Q: What is the starting design, and how does it sit on its target?

A: The target is an SMI1/KNR4 family protein from Eubacterium.

Target sequence: MFNIRFPIDYKLFINNYGEGGINEFLWILSLFSKYENLNTVKKFYEMKEAYEIMKKELPEICEFEFWDDGKGIFPWGVTDNGDELFWNYTENSVDIVIFSS

Starting 92-residue minibinder: NVSAKSLIRLLLYLARKLKPDPEEVVAEARKETDDEDDVEVVEELLENGISEEAIVDIFENDFGIDKDSPRFRRIVRLILKIFWKFRRRRLQ

Structure prediction before any mutation:
Amino acid sequence: MFNIRFPIDYKLFINNYGEGGINEFLWILSLFSKYENLNTVKKFYEMKEAYEIMKKELPEICEFEFWDDGKGIFPWGVTDNGDELFWNYTENSVDIVIFSS
Amino acid sequence: NVSAKSLIRLLLYLARKLKPDPEEVVAEARKETDDEDDVEVVEELLENGISEEAIVDIFENDFGIDKDSPRFRRIVRLILKIFWKFRRRRLQ
């Protein structure tokens, strides 16, 4: 569906532990989670809808593009405080971006 | 282009995630605008909490600001800009 290369440490985590919480605070998303709030597909479209509205209304301050065909931010985790954790894919690199509470 | 309904949904989404400190938001609003009447609306909304009910009560009932008006959009954009500033973070 997303045509994304997942980082190796994410693949190792999912293969060993599946989706789930770390210290009951940080929750790692999975493409196959039966829980909608931890499902990567469900969270992707939820966040995309919100942040695309932000980009349309205030383009001068919204510096990130949501994932499209190899570039942009892609969600991988959430926290109980409402933080949202993304990979930000650029031409030749991927960085971590956090939208915090 | 963006509807009032969509702006309210975004405002609720960000407020739920951010849980903003009203004093910090009001202080930032004073930096972003010279319109003290708009800042008063922001202050009242933050002090009552951002909910769909509070948005209706405060904007329409308390201040007479219609959701389809330019003033409604201007105040909501002010709050969204502040929330975005507070919420954005770069990993170092």
């Amino acid at each position: 569906m997303f045509n994304i290369r997942f980082p190796i440490d994410y693949k190792l985590f999912i293969n060993n532990y599946g989706e789930g919480g770390i210290n009951e605070f940080l929750w790692i998303l999975s493409l196959f989670s039966k829980y909608e709030n931890l499902n990567t597909v469900k969270k992707f479209y939820e966040m995309k809808e919100a942040y695309e509205i932000m980009k349309k209304e205030l383009p001068e301050i919204c510096e990130f593009e949501f994932w499209d065909d190899g570039k942009g931010i892609f969600p991988w985790g959430v926290t109980d405080n409402g933080d949202e954790l993304f990979w930000n894919y650029t031409e030749n690199s991927v960085d971590i971006v956090i939208f915090s509470s | 282009n963006v509807s009032a309904k969509s702006l309210i949904r975004l405002l609720l989404y960000l407020a739920r995630k951010l849980k903003p400190d009203p004093e910090e938001v009001v202080a930032e609003a004073r930096k972003e605008t010279d319109d003290e009447d708009d800042v008063e609306v922001v202050e009242e909304l933050l002090e009552n909490g951002i909910s769909e009910e509070a948005i209706v009560d405060i904007f329409e009932n308390d201040f007479g600001i219609d959701k389809d008006s330019p003033r409604f959009r201007r105040i909501v954009r002010l709050i969204l800009k502040i929330f975005w500033k507070f919420r954005r973070r770069r990993l170092q």

Binder helices 1 and 5 lie against the target helix carrying Glu46 to Glu57, and the binder's tail pairs with the target strand around Ile98. All structures and binding outcomes here are computed, not measured.

Q: Round one is Lys17Ile, in binder helix 1, where the lysine sits near the target's like-charged Lys43. What happens?

A: Predicted binding is about the same, so the start remains the running best. Isoleucine removes the possible repulsion but only grazes target Tyr51, Asn81, Gly82 and Glu84.

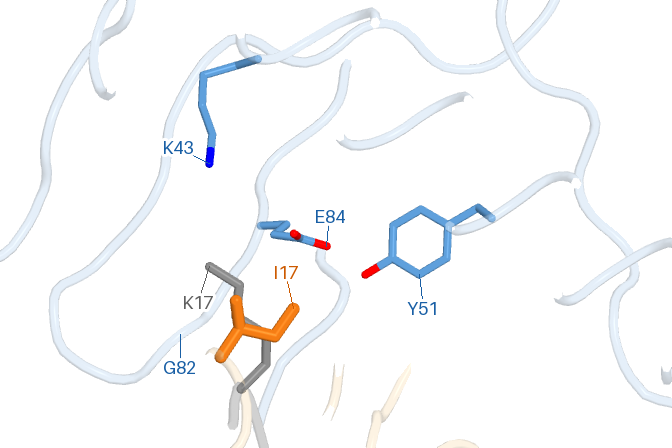
Lys17Ile near target Lys43, Tyr51, Gly82 and Glu84, with the old side chain gray, the new one orange and target residues blue. Only one of the repeated predictions is pictured each time, with dashes for its possible hydrogen bonds; some don't hold up in repeat predictions, and the text doesn't count them.

Q: And Arg73Gln, in helix 5? The arginine forms a salt bridge with target Glu57.

A: Predicted binding is far weaker, and no reliable pose emerges. Neutral glutamine cannot supply the charge that this acidic spot probably needs.

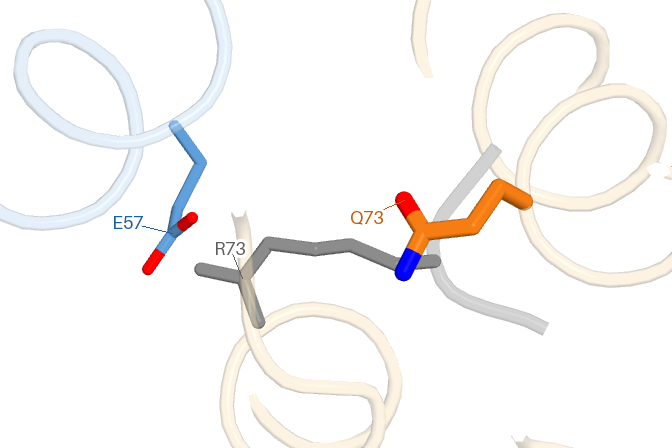
Arg73Gln beside target Glu57.

Q: Binder Trp84, also in helix 5, rests against target Tyr51, Met54, Ile61, Cys62 and Phe99 and hydrogen-bonds to Ile61's backbone. What about Trp84Leu?

A: It is a much poorer predicted binder, with no dependable placement. Leucine is probably too small for this hydrophobic pocket, and its side chain cannot hydrogen-bond.

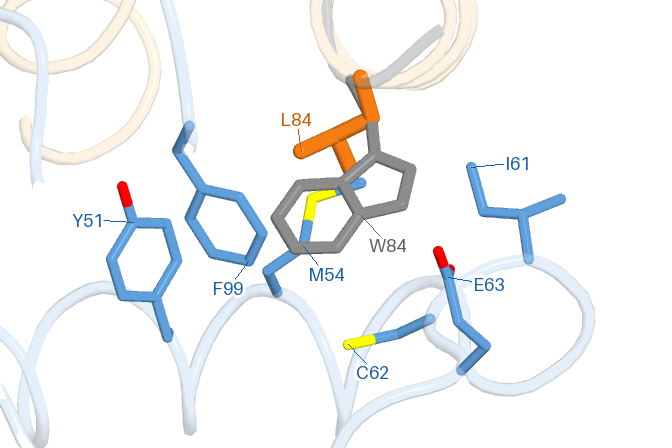
Trp84Leu laid onto the earlier pose, among target Tyr51, Met54, Ile61 and Phe99.

Q: In the tail strand, Arg88 lies against target Glu63 in a salt bridge. How does Arg88Glu fare?

A: It comes out far behind in the prediction, and its position is uncertain. Reversing the charge likely turns attraction into repulsion.

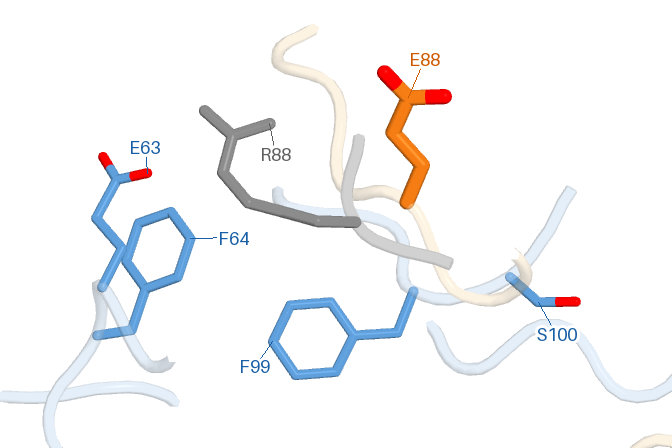
Arg88Glu near target Glu63, Phe64, Phe99 and Ser100.

Q: Tyr13, in helix 1, contacts target Glu46 and Ala50 and hydrogen-bonds to target Glu84. What does Tyr13Phe do?

A: Predicted binding is weaker, without a trustworthy pose. Only the hydroxyl is removed, which suggests that its hydrogen bond helps seat the helix.

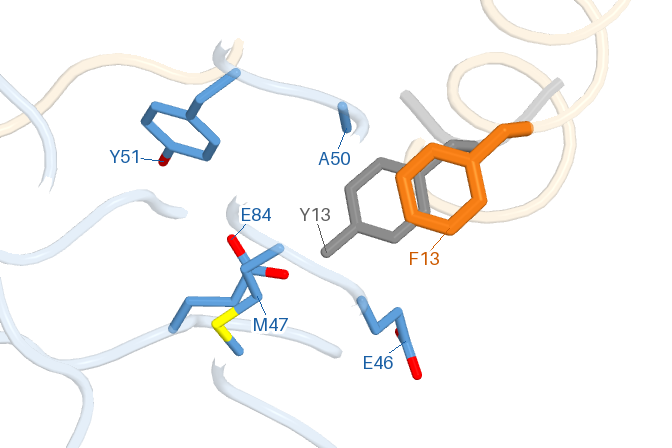
Tyr13Phe near target Glu46, Ala50 and Glu84.

Q: Further along that helix, Leu18 leans on target Ser101. What about Leu18Thr?

A: It is a better predicted binder and becomes the running best. Threonine hardly reaches Ser101, but binder Leu14 now meets target Tyr51, and binder Trp84 meets target Phe64. A smaller, more polar residue may let its neighbors settle closer.

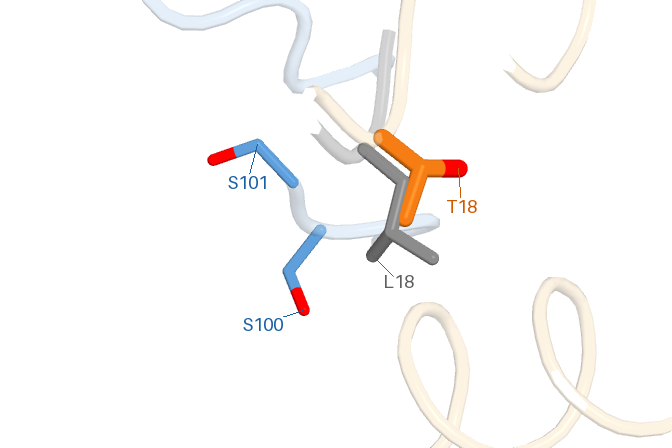
Leu18Thr beside target Ser100 and Ser101.

Q: With Thr18 carried forward, what does Trp84Tyr do in that pocket, now including target Phe64?

A: Predicted binding is weaker. Tyrosine keeps the bond to Ile61's backbone and adds one to target Glu63, but loses Tyr51 and Phe64. Like leucine, it probably fills the pocket less well than tryptophan.

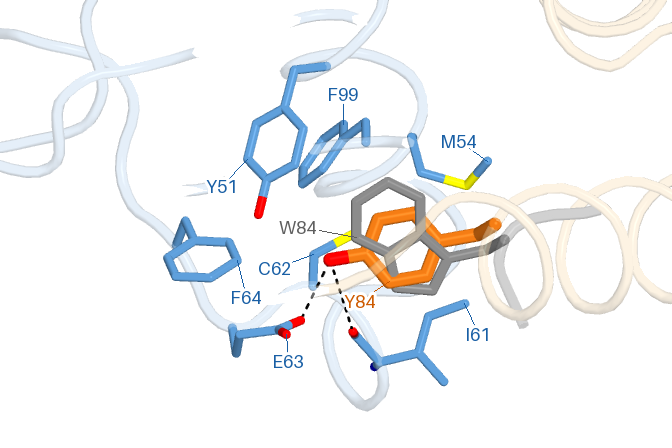
Trp84Tyr among target Tyr51, Met54, Ile61, Glu63, Phe64 and Phe99.

Q: Phe86, in helix 5, just brushes target Ser100 and Ser101. And Phe86Leu?

A: It comes out behind in the prediction. Leucine still brushes Ser100, and such faint contacts don't explain the drop.

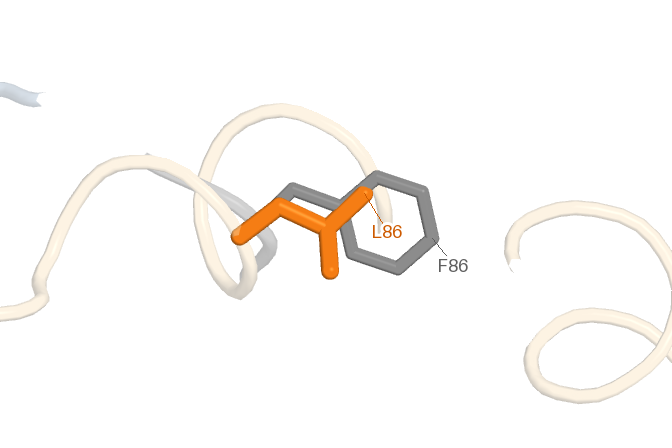
Phe86Leu, with no target residue close enough to be drawn.

Q: How about Lys17Gly, again replacing the lysine near target Lys43?

A: It is a poorer predicted binder. Glycine makes only glancing contacts, while binder Leu14 loses target Tyr51 and binder Arg87 loses target Phe99. Since isoleucine is tolerated, the likely cause is glycine loosening the helix, rather than the missing charge.

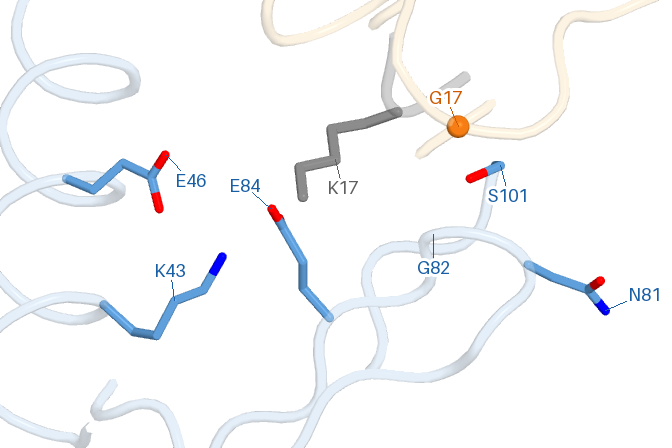
Lys17Gly near target Lys43, Asn81, Gly82 and Ser101.

Q: Arg77, in helix 5, forms salt bridges with target Glu57 and Glu60, hydrogen-bonds to Glu57's backbone and touches Leu58. What happens with Arg77Phe?

A: Predicted binding is much weaker, and no convincing pose is found. A ring might cover Leu58, but offers neither charge nor hydrogen bonds.

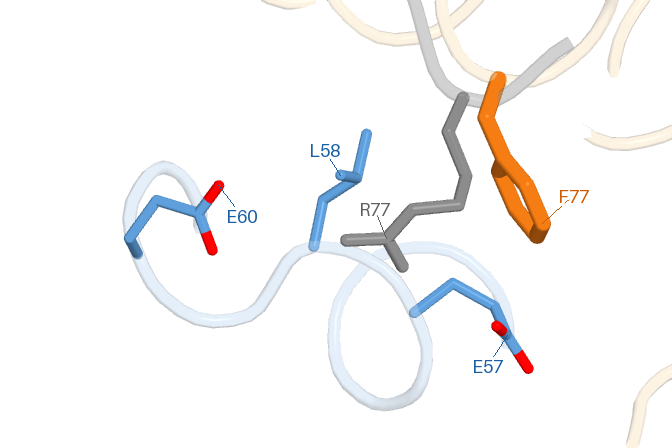
Arg77Phe near target Glu57, Leu58 and Glu60.

Q: And Arg77Glu, facing those same glutamates?

A: It too falls far behind in the prediction, with no reliable placement. Together, the two mutations suggest that this acidic patch needs a positive partner.

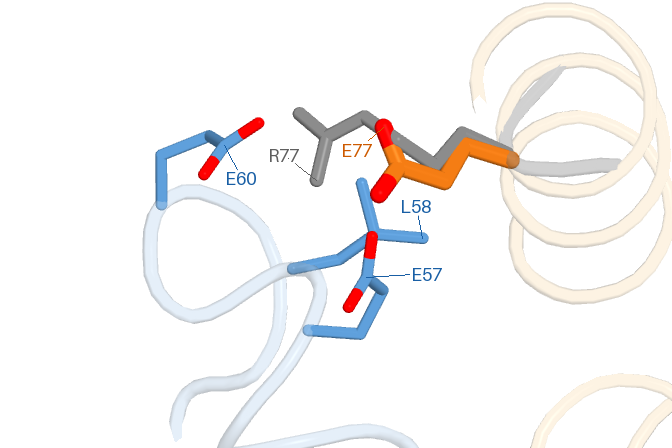
Arg77Glu laid onto the earlier pose, near target Glu57, Leu58 and Glu60.

Q: Leu10, in helix 1, nestles against target Ala50, Ile53 and Met54. What does Leu10Asp do?

A: It is a far poorer predicted binder. The pose shifts, and aspartate leaves Ala50 and Met54, pairing with target Lys56 but sitting near the like-charged Glu57. The hydrophobic patch probably resists a buried charge.

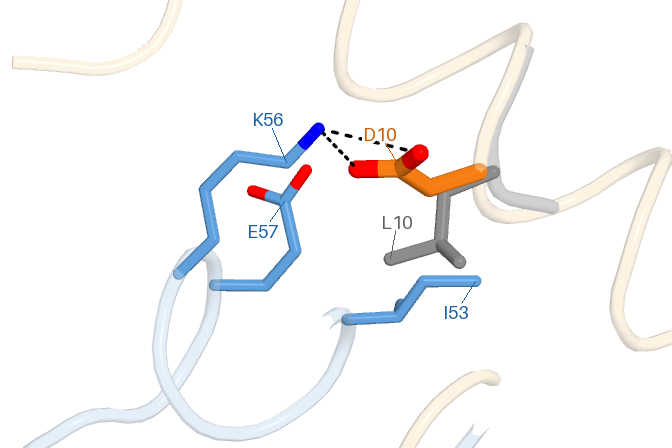
Leu10Asp, with the old binder laid onto the new pose, near target Ile53, Lys56 and Glu57.

Q: What about Leu10Tyr on that same patch?

A: Predicted binding is far weaker. Tyrosine keeps leucine's partners and adds target Tyr51, but binder Leu14 loses Tyr51, Leu80 loses Met54 and Arg77 loses Glu60. The larger ring may prop the helices away from the target.

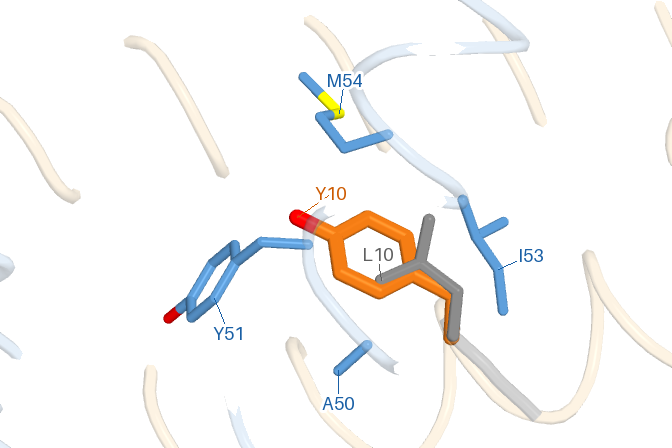
Leu10Tyr against target Ala50, Tyr51, Ile53 and Met54.

Q: Arg87, in the loop before the tail, forms a salt bridge with target Glu84, lies on Phe99 and hydrogen-bonds to the backbones of Gly82, Phe99 and Ser100. How does Arg87Ile fare?

A: It comes out behind in the prediction. Isoleucine keeps just the Phe99 packing. Binder Lys17 picks up Glu84, but apparently cannot replace the lost polar network.

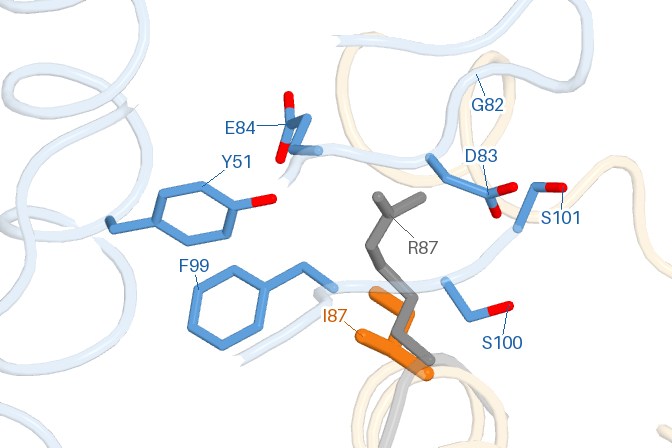
Arg87Ile near target Gly82, Glu84, Phe99 and Ser100.

Q: Leu80, in helix 5, touches target Met54. What about Leu80Asn?

A: It is a much poorer predicted binder. Asparagine scarcely reaches Met54, and binder Trp84 loses target Phe64. A polar amide probably suits this greasy surface badly.

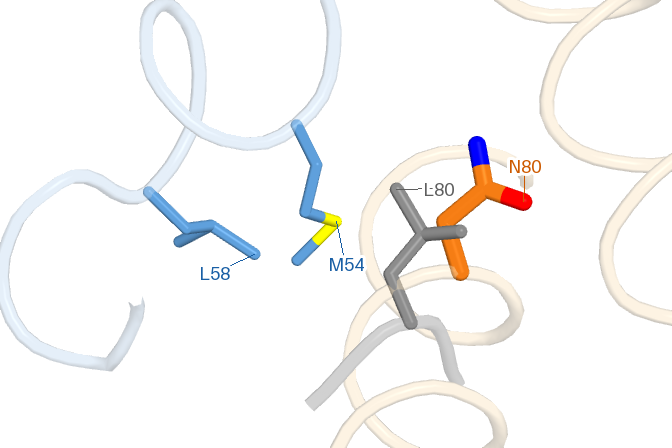
Leu80Asn near target Met54 and Leu58.

Q: Arg90, in the tail strand, has no lasting contact with the target. What does Arg90Trp do?

A: Predicted binding is far stronger, making this the running best. Tryptophan lies on target Ile98, and their backbones hydrogen-bond. Binder Arg88 now pairs with the backbone of target Ser100, and Arg89 reaches Glu63 and Phe64. The large ring likely anchors a better strand alignment, outweighing some lost helix contacts.

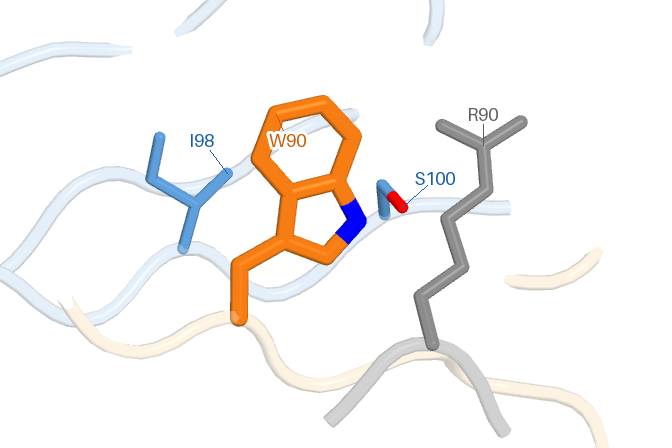
Arg90Trp, with the old binder laid onto the new pose, beside target Ile98 and Ser100.

Q: With Thr18 and Trp90 in place, binder Arg87 bonds to target Gly82's backbone and Glu84, and rests on Phe99 and Ser100. What about Arg87Lys?

A: It comes out far behind in the prediction. Lysine keeps the salt bridge and bonds to Phe99's backbone, but loses Gly82, and Trp90 loses its backbone bond to Ile98. Charge alone seems insufficient without arginine's broad hydrogen-bonding tip.

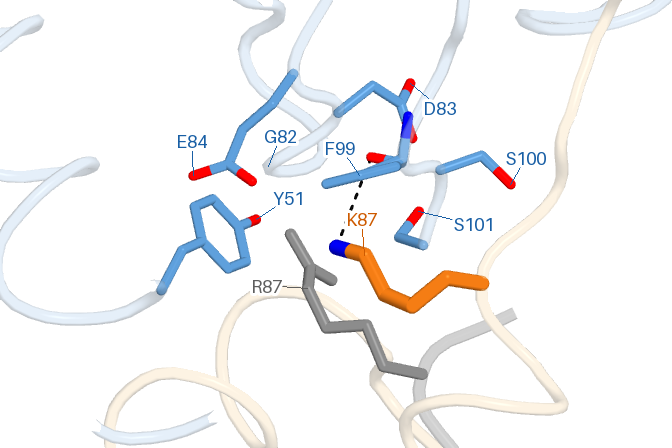
Arg87Lys near target Gly82, Glu84, Phe99 and Ser100.

Q: And Arg87Gln, replacing the same arginine?

A: Predicted binding is much weaker. Glutamine retains only the contact with target Ser100. Like isoleucine and lysine, it misses Gly82's backbone, suggesting that arginine's reach and shape matter.

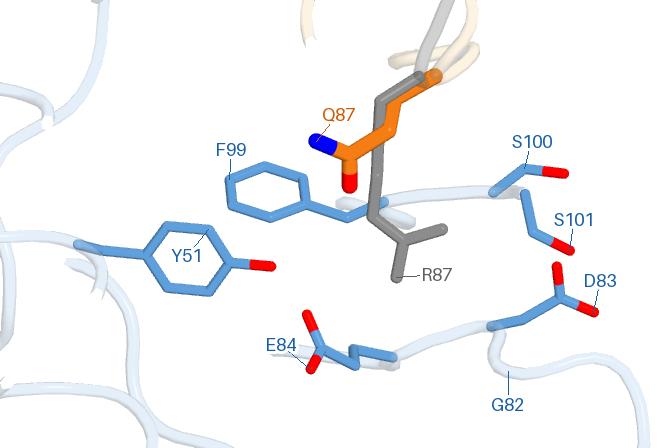
Arg87Gln near target Gly82, Glu84, Phe99 and Ser100.

Q: Binder Arg89 forms a salt bridge with target Glu63 and lies against Phe64 and Phe99. How does Arg89Thr fare?

A: It is a far poorer predicted binder. Threonine keeps both aromatic contacts, but the salt bridge goes, as does binder Trp84's hydrogen bond to Glu63. Losing that hold on Glu63 is the likely cause.

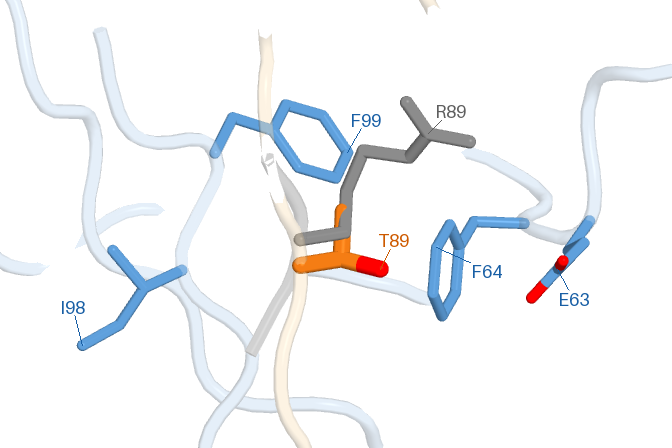
Arg89Thr near target Glu63, Phe64 and Phe99.

Q: Which design is best overall?

A: Leu18Thr+Arg90Trp, a far better predicted binder than the start, with a confidently modelled interface.

Final sequence: NVSAKSLIRLLLYLARKTKPDPEEVVAEARKETDDEDDVEVVEELLENGISEEAIVDIFENDFGIDKDSPRFRRIVRLILKIFWKFRRRWLQ

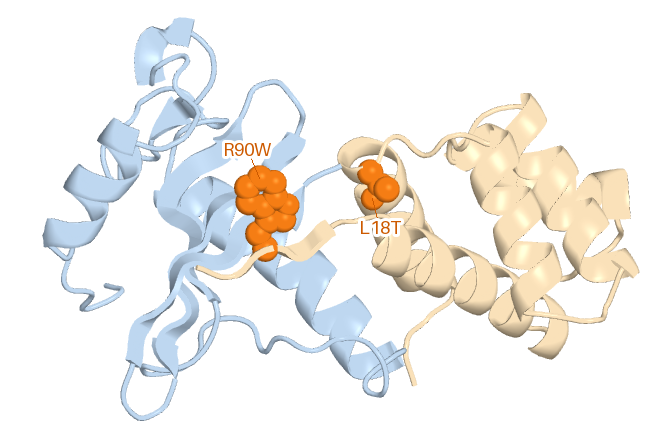
The final complex, with the target pale blue, the binder pale orange and the changed side chains as orange spheres.

Q: What does this target want from a binder?

A: The predictions favor well-fitted hydrophobic side chains: leucine at binder position 10 on target Ala50, Ile53 and Met54, leucine at 80 near Met54 and Leu58, tryptophan at 84 in the pocket by Ile61 and Phe99, and tryptophan at 90 on Ile98, within a paired strand.

Around these, they favor arginines facing the target's glutamates: 73 and 77 at Glu57, 87 at Glu84 and Gly82's backbone, and 89 at Glu63. Tyrosine at 13, threonine at 18 and phenylalanine at 86 are also preferred over the alternatives tried.

They disfavor acids at 77 or 88, charge or extra bulk at 10, a polar residue at 80, smaller residues at 84, glycine at 17, and even lysine in place of Arg87.